# Minibinder variants against an AraC family helix-turn-helix protein

The target was a bacterial regulatory helix-turn-helix protein of the AraC family, from Pseudomonadota.

Target sequence: MQELAERINMTERTLARYSQKELGMSLHEWRQRLKVMKAMTMLNQGKTIESIAFDLGYASASAFIYMFKRWMGFTPDQFRKLYQ

Starting binder: MSETEKLLEELEKAVAKVSTPKEKQKIVVRFFLKYLKQNGVTLSSSKKTIKKYMAKFLVALIKRNEYIALLFLVFVQAIQRSGGGMKEVLREYA

Modelled complex:
Amino acid sequence: MQELAERINMTERTLARYSQKELGMSLHEWRQRLKVMKAMTMLNQGKTIESIAFDLGYASASAFIYMFKRWMGFTPDQFRKLYQ
Amino acid sequence: MSETEKLLEELEKAVAKVSTPKEKQKIVVRFFLKYLKQNGVTLSSSKKTIKKYMAKFLVALIKRNEYIALLFLVFVQAIQRSGGGMKEVLREYA
Repeated sequence: MQELAERINMTERTLARYSQKELGMSLHEWRQRLKVMKAMTMLNQGKTIESIAFDLGYASASAFIYMFKRWMGFTPDQFRKLYQ
Repeated sequence: MSETEKLLEELEKAVAKVSTPKEKQKIVVRFFLKYLKQNGVTLSSSKKTIKKYMAKFLVALIKRNEYIALLFLVFVQAIQRSGGGMKEVLREYA
């Protein structure tokens, strides 16, 4: 029988332990990678850097560019160019 | 249904048959190699071309299944940090 209710009850602390154990990353790092992935989708849709930064909750376009480059090793503009 | 959509459907089924993130990630990378083949790209192709299709595959995964996309992203990040072993690493999955 499926134990869906047990999985729904998993706490944030349990998710952090699972993420660290299985992926070698903190829950914070996991959430940041999800933001990077959402950013890549928005870049592919042609959205501006300012719009993406705002939608993802960054204080500025510069803050977003710094984060994206830190995680991916290239800038958002370089990613968009490579995808094309 | 496109060739890419069929490939991603098969990937999801294959990933569901194994239990650990590492096993799932290996399957995702093997399917990336299948994706390259469907697009006429081999490991003899330029690094730029392979990276182009790596980005395309990642975006397709993100749109379809964020967990599988995360597994592939971790692999992509590891390749980027290695500084030049991309083709050698990919051959291990061939």

All structures, and all judgments of whether a change strengthened, weakened or preserved binding, were computed rather than measured.

## Around target L82 and R33

The first variant changed K to V at position 52, in binder helix 3, where the lysine rested against target L82. Predicted binding suffered relative to the parent (the best design so far, here the starting one), and the mutation was dropped. Valine still touched L82, while binder P21 lost target L23. A β-branched residue may have suited this helical site less well than a long, flexible lysine.

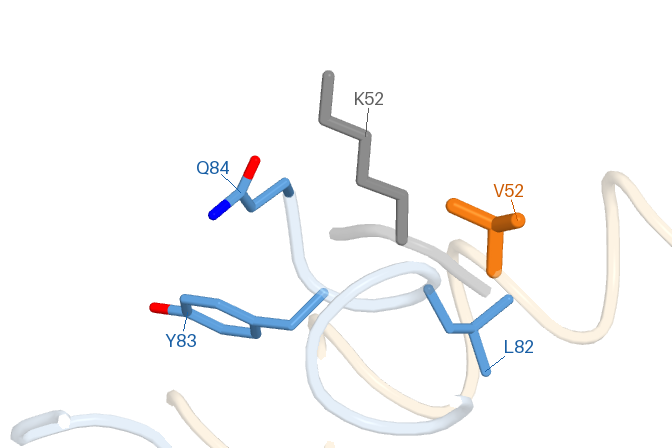
K to V at position 52 beside target L82, Y83 and Q84, with the old side chain in gray, the new one in orange and target residues in blue. In every panel, a dashed line is a polar contact in that particular model; a bond that most other predictions lack is treated as absent in the text.

Two mutations in binder helix 4 came next, E to K at position 66 and L to Q at position 73. E66 had contacted target M37, and L73 had lain against target R33, M37 and M72. With both in place, the target was predicted to be engaged better, and this variant became the parent. K66 only grazed M37, while Q73 hydrogen-bonded to R33 and the backbone of target W71. The amide plausibly satisfied polar groups that leucine could not, though the two mutations were not tested separately.

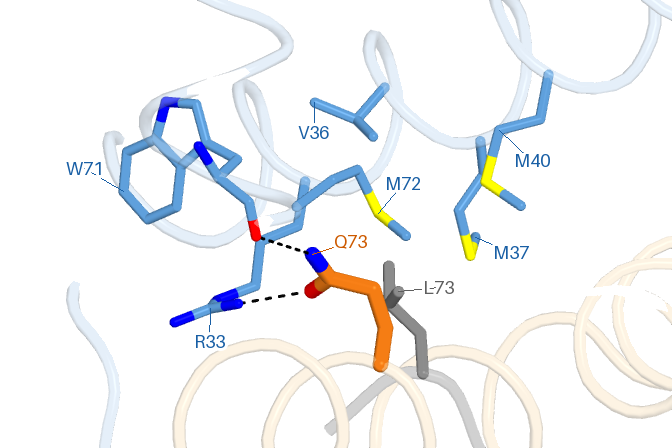
L to Q at position 73, with target R33, M37, W71 and M72.

Q to M at position 73 then replaced that amide, which also packed against target M72. Following this mutation, modelled binding was far weaker, and Q73 stayed. Methionine lay against target R33, V36 and M37 without the hydrogen bonds, suggesting that the site needed a polar tip more than it needed nonpolar contact.

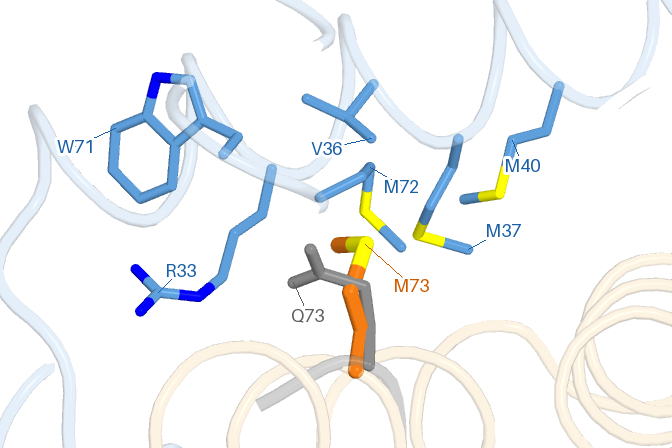
Q to M at position 73, with target R33, V36, M37 and W71.

The next variant combined K to P at position 56 with K to W at position 66. K56 had packed against target Y83 and hydrogen-bonded to its backbone, while K66 sat at the edge of target M37. Affinity was estimated to be far below the parent's, and neither mutation was kept. The complex could not be modelled reliably. Proline may have disrupted helix 3, but the bulky tryptophan could also have contributed.

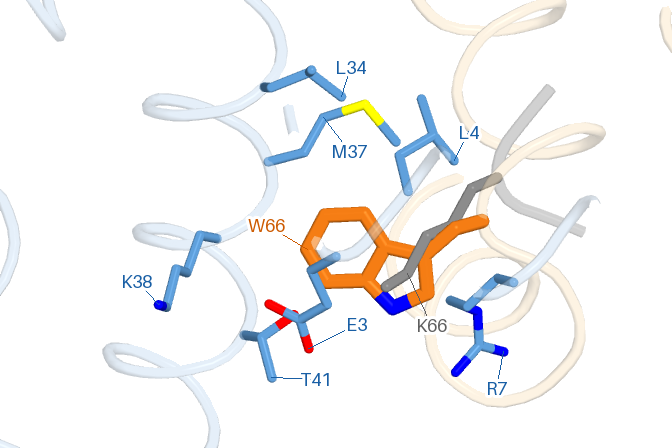
K to W at position 66, with target L34, M37, K38 and T41.

Q to E at position 77 altered a helix 4 residue that hydrogen-bonded to target R33 and the R70 backbone and touched target W71. Introducing it gave much looser predicted binding, so the parent stood. E77 formed a salt bridge with R33, but the bond to R70 disappeared, as did the hydrogen bonds of binder Q73. Glutamate cannot donate to a backbone carbonyl, and the charge pair apparently did not make up for the lost network.

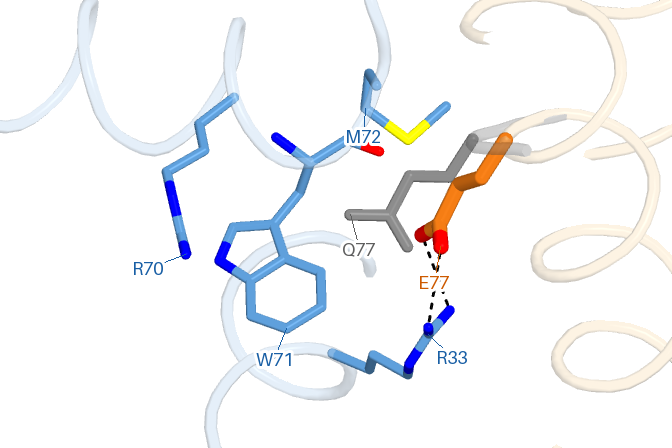
Q to E at position 77, with target R33, R70, W71 and M72.

## Helix 3 against target M37, F74 and F79

I to V at position 62 shortened a binder side chain that contacted target M37 and M40. Computed binding improved, and the variant became the parent. V62 touched only M37. Elsewhere, binder K51 reached target F74 and binder Q80 bonded to the target G73 backbone, although binder Q73 lost its bond to target W71. The smaller residue may have let the helices settle differently.

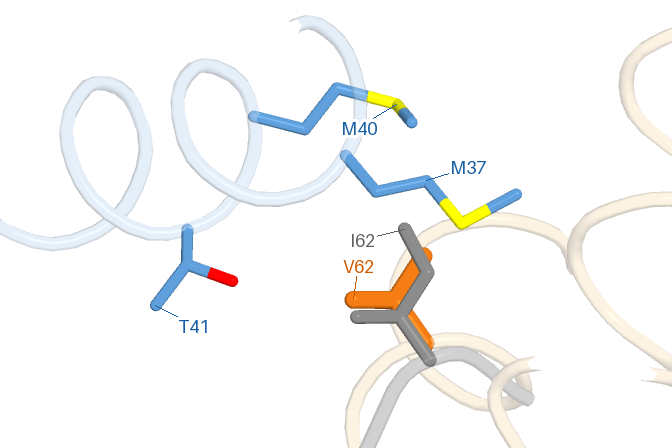
I to V at position 62, with target M37, M40 and T41.

A to L at position 55 enlarged a binder residue that had touched only target F79. With leucine in place, the model had the target engaged better than by the parent, and the mutation was carried forward. L55 reached target F74, F79 and L82, and binder K48 and K52 gained contact with L82. Leucine probably filled hydrophobic space that alanine had left open.

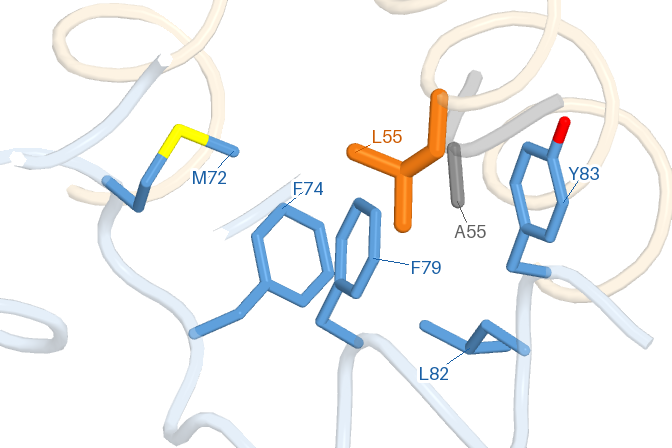
A to L at position 55, with target F74, F79 and L82.

L to M at position 55 was then paired with Q to M at position 80. L55 had sat among target F74, F79 and L82, while Q80, in helix 4, had touched target G73 and F74 and bonded to the G73 backbone. After these mutations the target was expected to be bound less well, and both were discarded. M55 lost L82, and M80 kept its packing without the hydrogen bond. Either loss could have mattered.

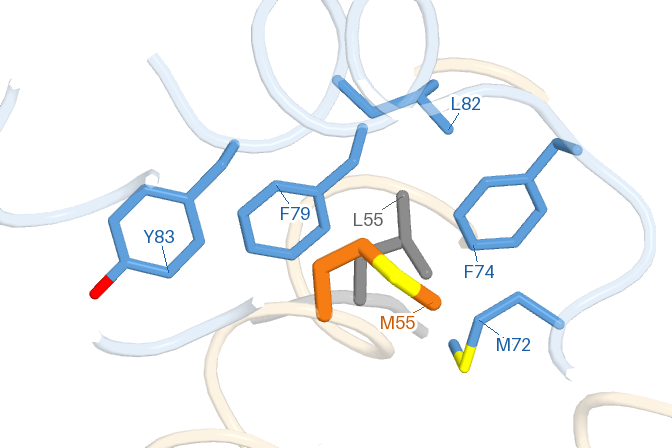
L to M at position 55, with target F74, F79 and L82.

## Helix 4 near target R33 and the G73 loop

Q to F at position 73 replaced the glutamine that bonded to target R33 and packed against R33 and M72. This variant's estimated affinity was far lower than the parent's, and it was set aside. The ring touched target R33, V36, M37 and M72, but the hydrogen bond was gone, and binder K51 and M54 came away from target F74. As with methionine, wider nonpolar contact seemed a poor substitute for the amide.

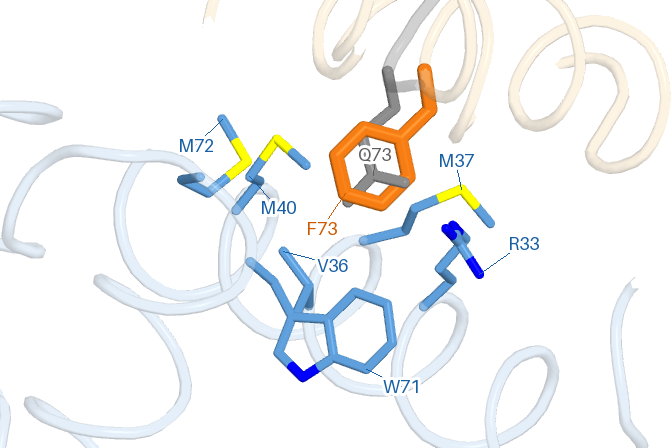
Q to F at position 73, with target R33, V36, M37 and M72.

Q to L at position 80 changed, this time alone, the residue that lay along target G73 and F74 and bonded to the G73 backbone. The prediction was for much looser binding, so Q80 was retained. Leucine touched only F74, and binder K51 and M54 again lost that ring. Both nonpolar replacements at position 80 gave up the backbone bond, which may have helped hold the target loop against the binder.

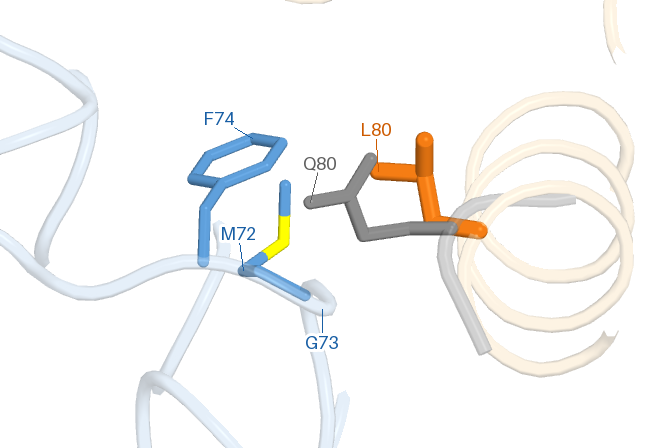
Q to L at position 80, with target M72, G73 and F74.

Y to E at position 67 came together with Q to Y at position 73. Y67 had rested on target L23, and Q73 had bonded to target R33 beside M72. Predicted binding suffered greatly, and the parent was unchanged. No dependable binding arrangement emerged. A large ring at 73 had already fared badly, but the new charge near L23 could have shared the blame.

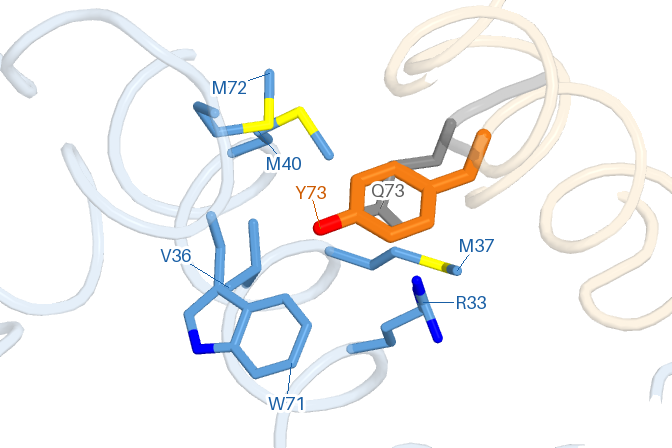
Q to Y at position 73, with target R33, V36, M37 and M72.

## Helix 3 along the target's C-terminal end

L to I at position 55 put an isomer in place of the leucine that met target F74, F79 and L82. With isoleucine there, the target was predicted to be engaged about as well as before, and L55 stayed. I55 kept those partners and added target Y83, suggesting that the patch accepted either shape of a medium-sized aliphatic side chain.

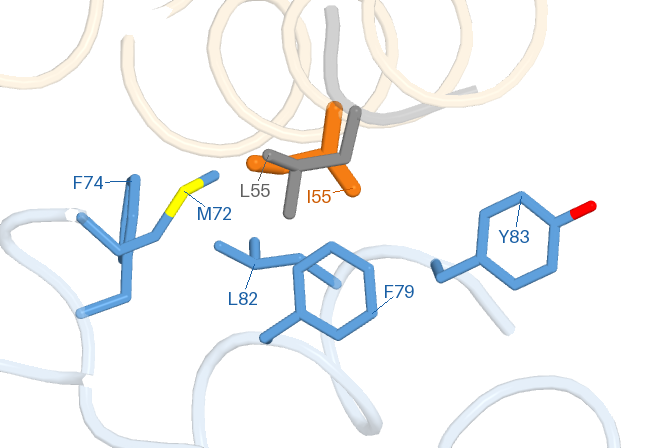
L to I at position 55, with target F74, F79, L82 and Y83.

The next variant carried K to L at position 52 and V to I at position 59. K52 had touched target L82, and V59 target F79 and Y83. Following these mutations, modelled binding was far weaker, and neither was adopted. L52 added Y83 and I59 added target M40, but binder K56 lost its bond to the Y83 backbone and binder L58 lost target M72. The new packing may have displaced helix 3, though neither mutation could be singled out.

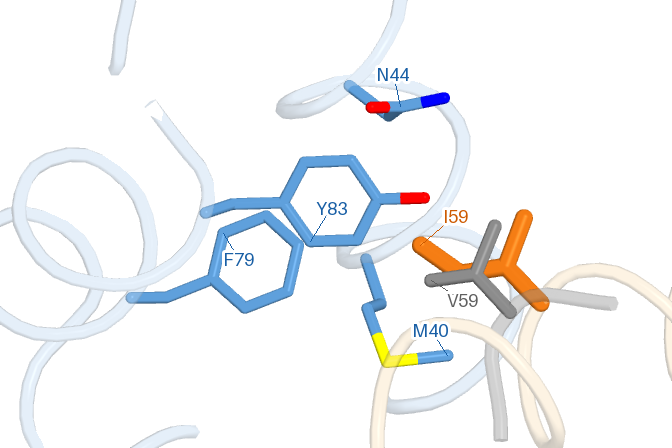
V to I at position 59, with target M40, F79 and Y83.

K to W at position 52 put a large ring in place of the lysine beside target L82. Affinity was estimated to be far below the parent's, so the lysine remained. The variant had no trustworthy modelled complex, leaving no contacts to explain the result. Together with the valine and leucine variants, it suggested that this site preferred a flexible, charged residue to a hydrophobic one.

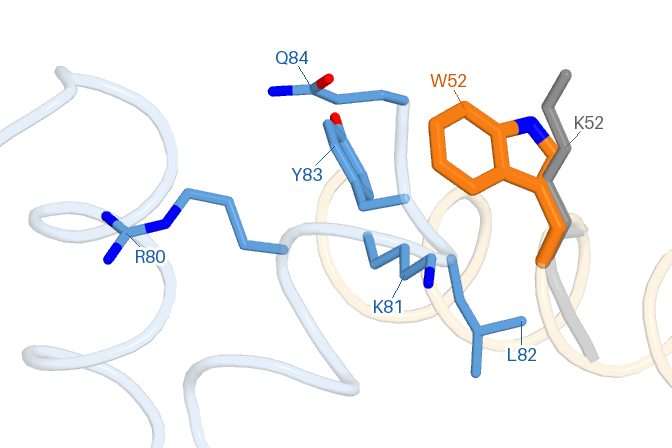
K to W at position 52, laid onto the parent's pose, with target K81, L82, Y83 and Q84.

V to Y at position 59 enlarged the binder residue lying against target F79 and Y83. Introducing it left predicted binding about steady, and V59 was kept. Tyrosine gave up F79, retained Y83 and reached target M40, T41 and N44. There appeared to be room for a ring, with the gains and the loss roughly cancelling.

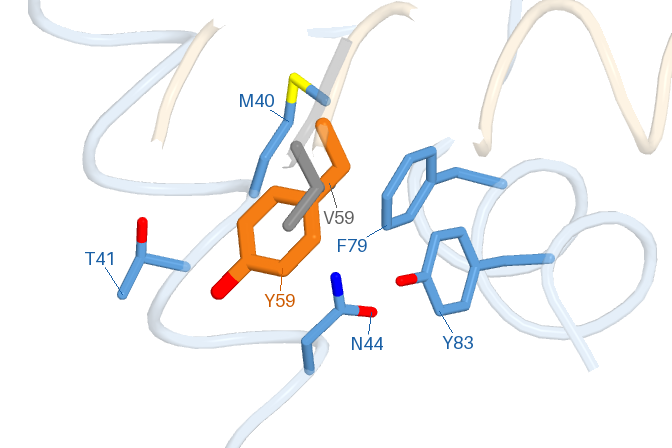
V to Y at position 59, with target M40, T41, N44, F79 and Y83.

## Around target R70, M37 and L23

Q to F at position 73 returned, now with R to M at position 81. Q73 had bonded to target R33, while R81, in helix 4, had bonded to the backbone of target R70, close to that residue's positive charge. Computed binding suffered heavily, and the variant was dropped. F73 spread across target R33, V36, M37, M40 and M72, and M81 made no lasting contact. Phenylalanine alone had already caused a large fall, and removing the like charge did not rescue it.

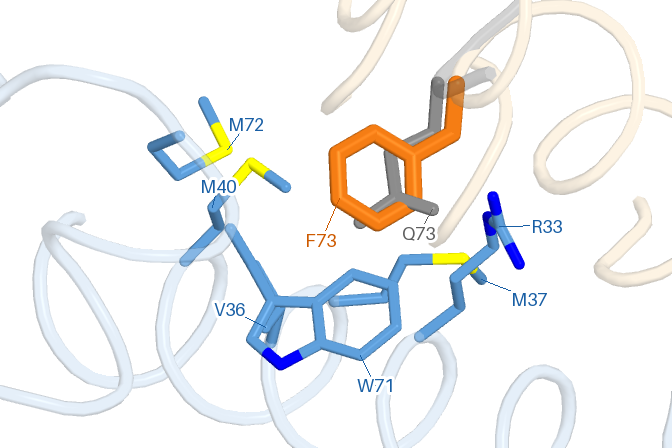
Q to F at position 73, with target R33, V36, M37, M40 and M72.

L to F at position 55 was combined with R to K at position 81. L55 had packed among target F74, F79 and L82, and R81 had bonded to the target R70 backbone. With this pair in place, predicted engagement was far worse, and the parent was retained. F55 added target M72, but binder M54, L58 and V59 lost target F74, M72 and F79, respectively. K81 had no stable partner. Crowding by the ring, the lost backbone bond, or both could have been responsible.

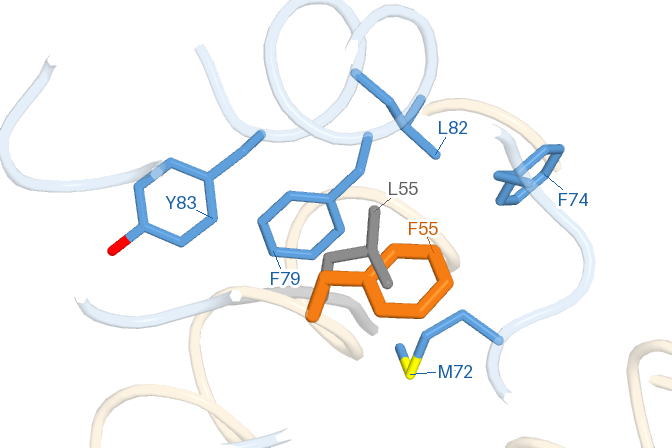
L to F at position 55, with target M72, F74, F79 and L82.

V to T at position 62 came with Y to M at position 67, altering the binder residues against target M37 and L23, respectively. Following these mutations, the target was expected to be bound about as well as by the parent, which stayed in place. Both new residues kept the same partners, and binder L71 also reached L23. Threonine is close to valine in shape and methionine preserved a nonpolar contact, which probably explained the tolerance.

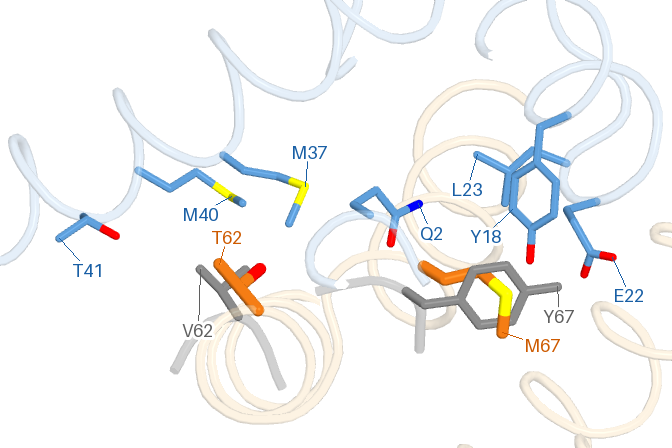
V to T at position 62 and Y to M at position 67, with target L23, M37 and M40.

## What the predictions favored

The best design overall carried A to L at position 55, I to V at position 62, E to K at position 66 and L to Q at position 73. Its interface was modelled with confidence, and it was predicted to bind far better than the starting design.

Best binder: MSETEKLLEELEKAVAKVSTPKEKQKIVVRFFLKYLKQNGVTLSSSKKTIKKYMLKFLVALVKRNKYIALLFQVFVQAIQRSGGGMKEVLREYA

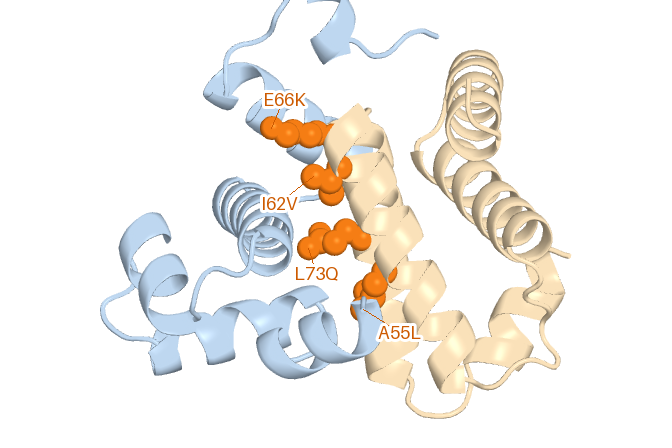
The whole complex, with the target in pale blue, the binder in pale orange and the side chains that differ from the start as orange spheres.

On binder helix 3, the predictions favored leucine or isoleucine at 55 against target F74, F79 and L82, and a compact residue at 62 against target M37. Position 59 accepted valine or tyrosine. Lysine was best left at 52, beside target L82, and K56 supplied a bond to the target Y83 backbone.

On helix 4, they favored glutamine at 73, 77 and 80, hydrogen-bonding to target R33 and the backbone of target R70 and G73. R81 also bonded to that R70 backbone, though it was never changed alone. Position 67 accepted tyrosine or methionine against target L23.

The changes to avoid were nonpolar or aromatic residues at 73, nonpolar residues at 80, glutamate at 77 and hydrophobic residues at 52. Proline at 56, tryptophan at 66, glutamate at 67 and methionine or phenylalanine at 55 were suspect, but appeared only in paired mutations. Broader packing did not improve predicted binding when it came at the cost of the glutamines' hydrogen bonds.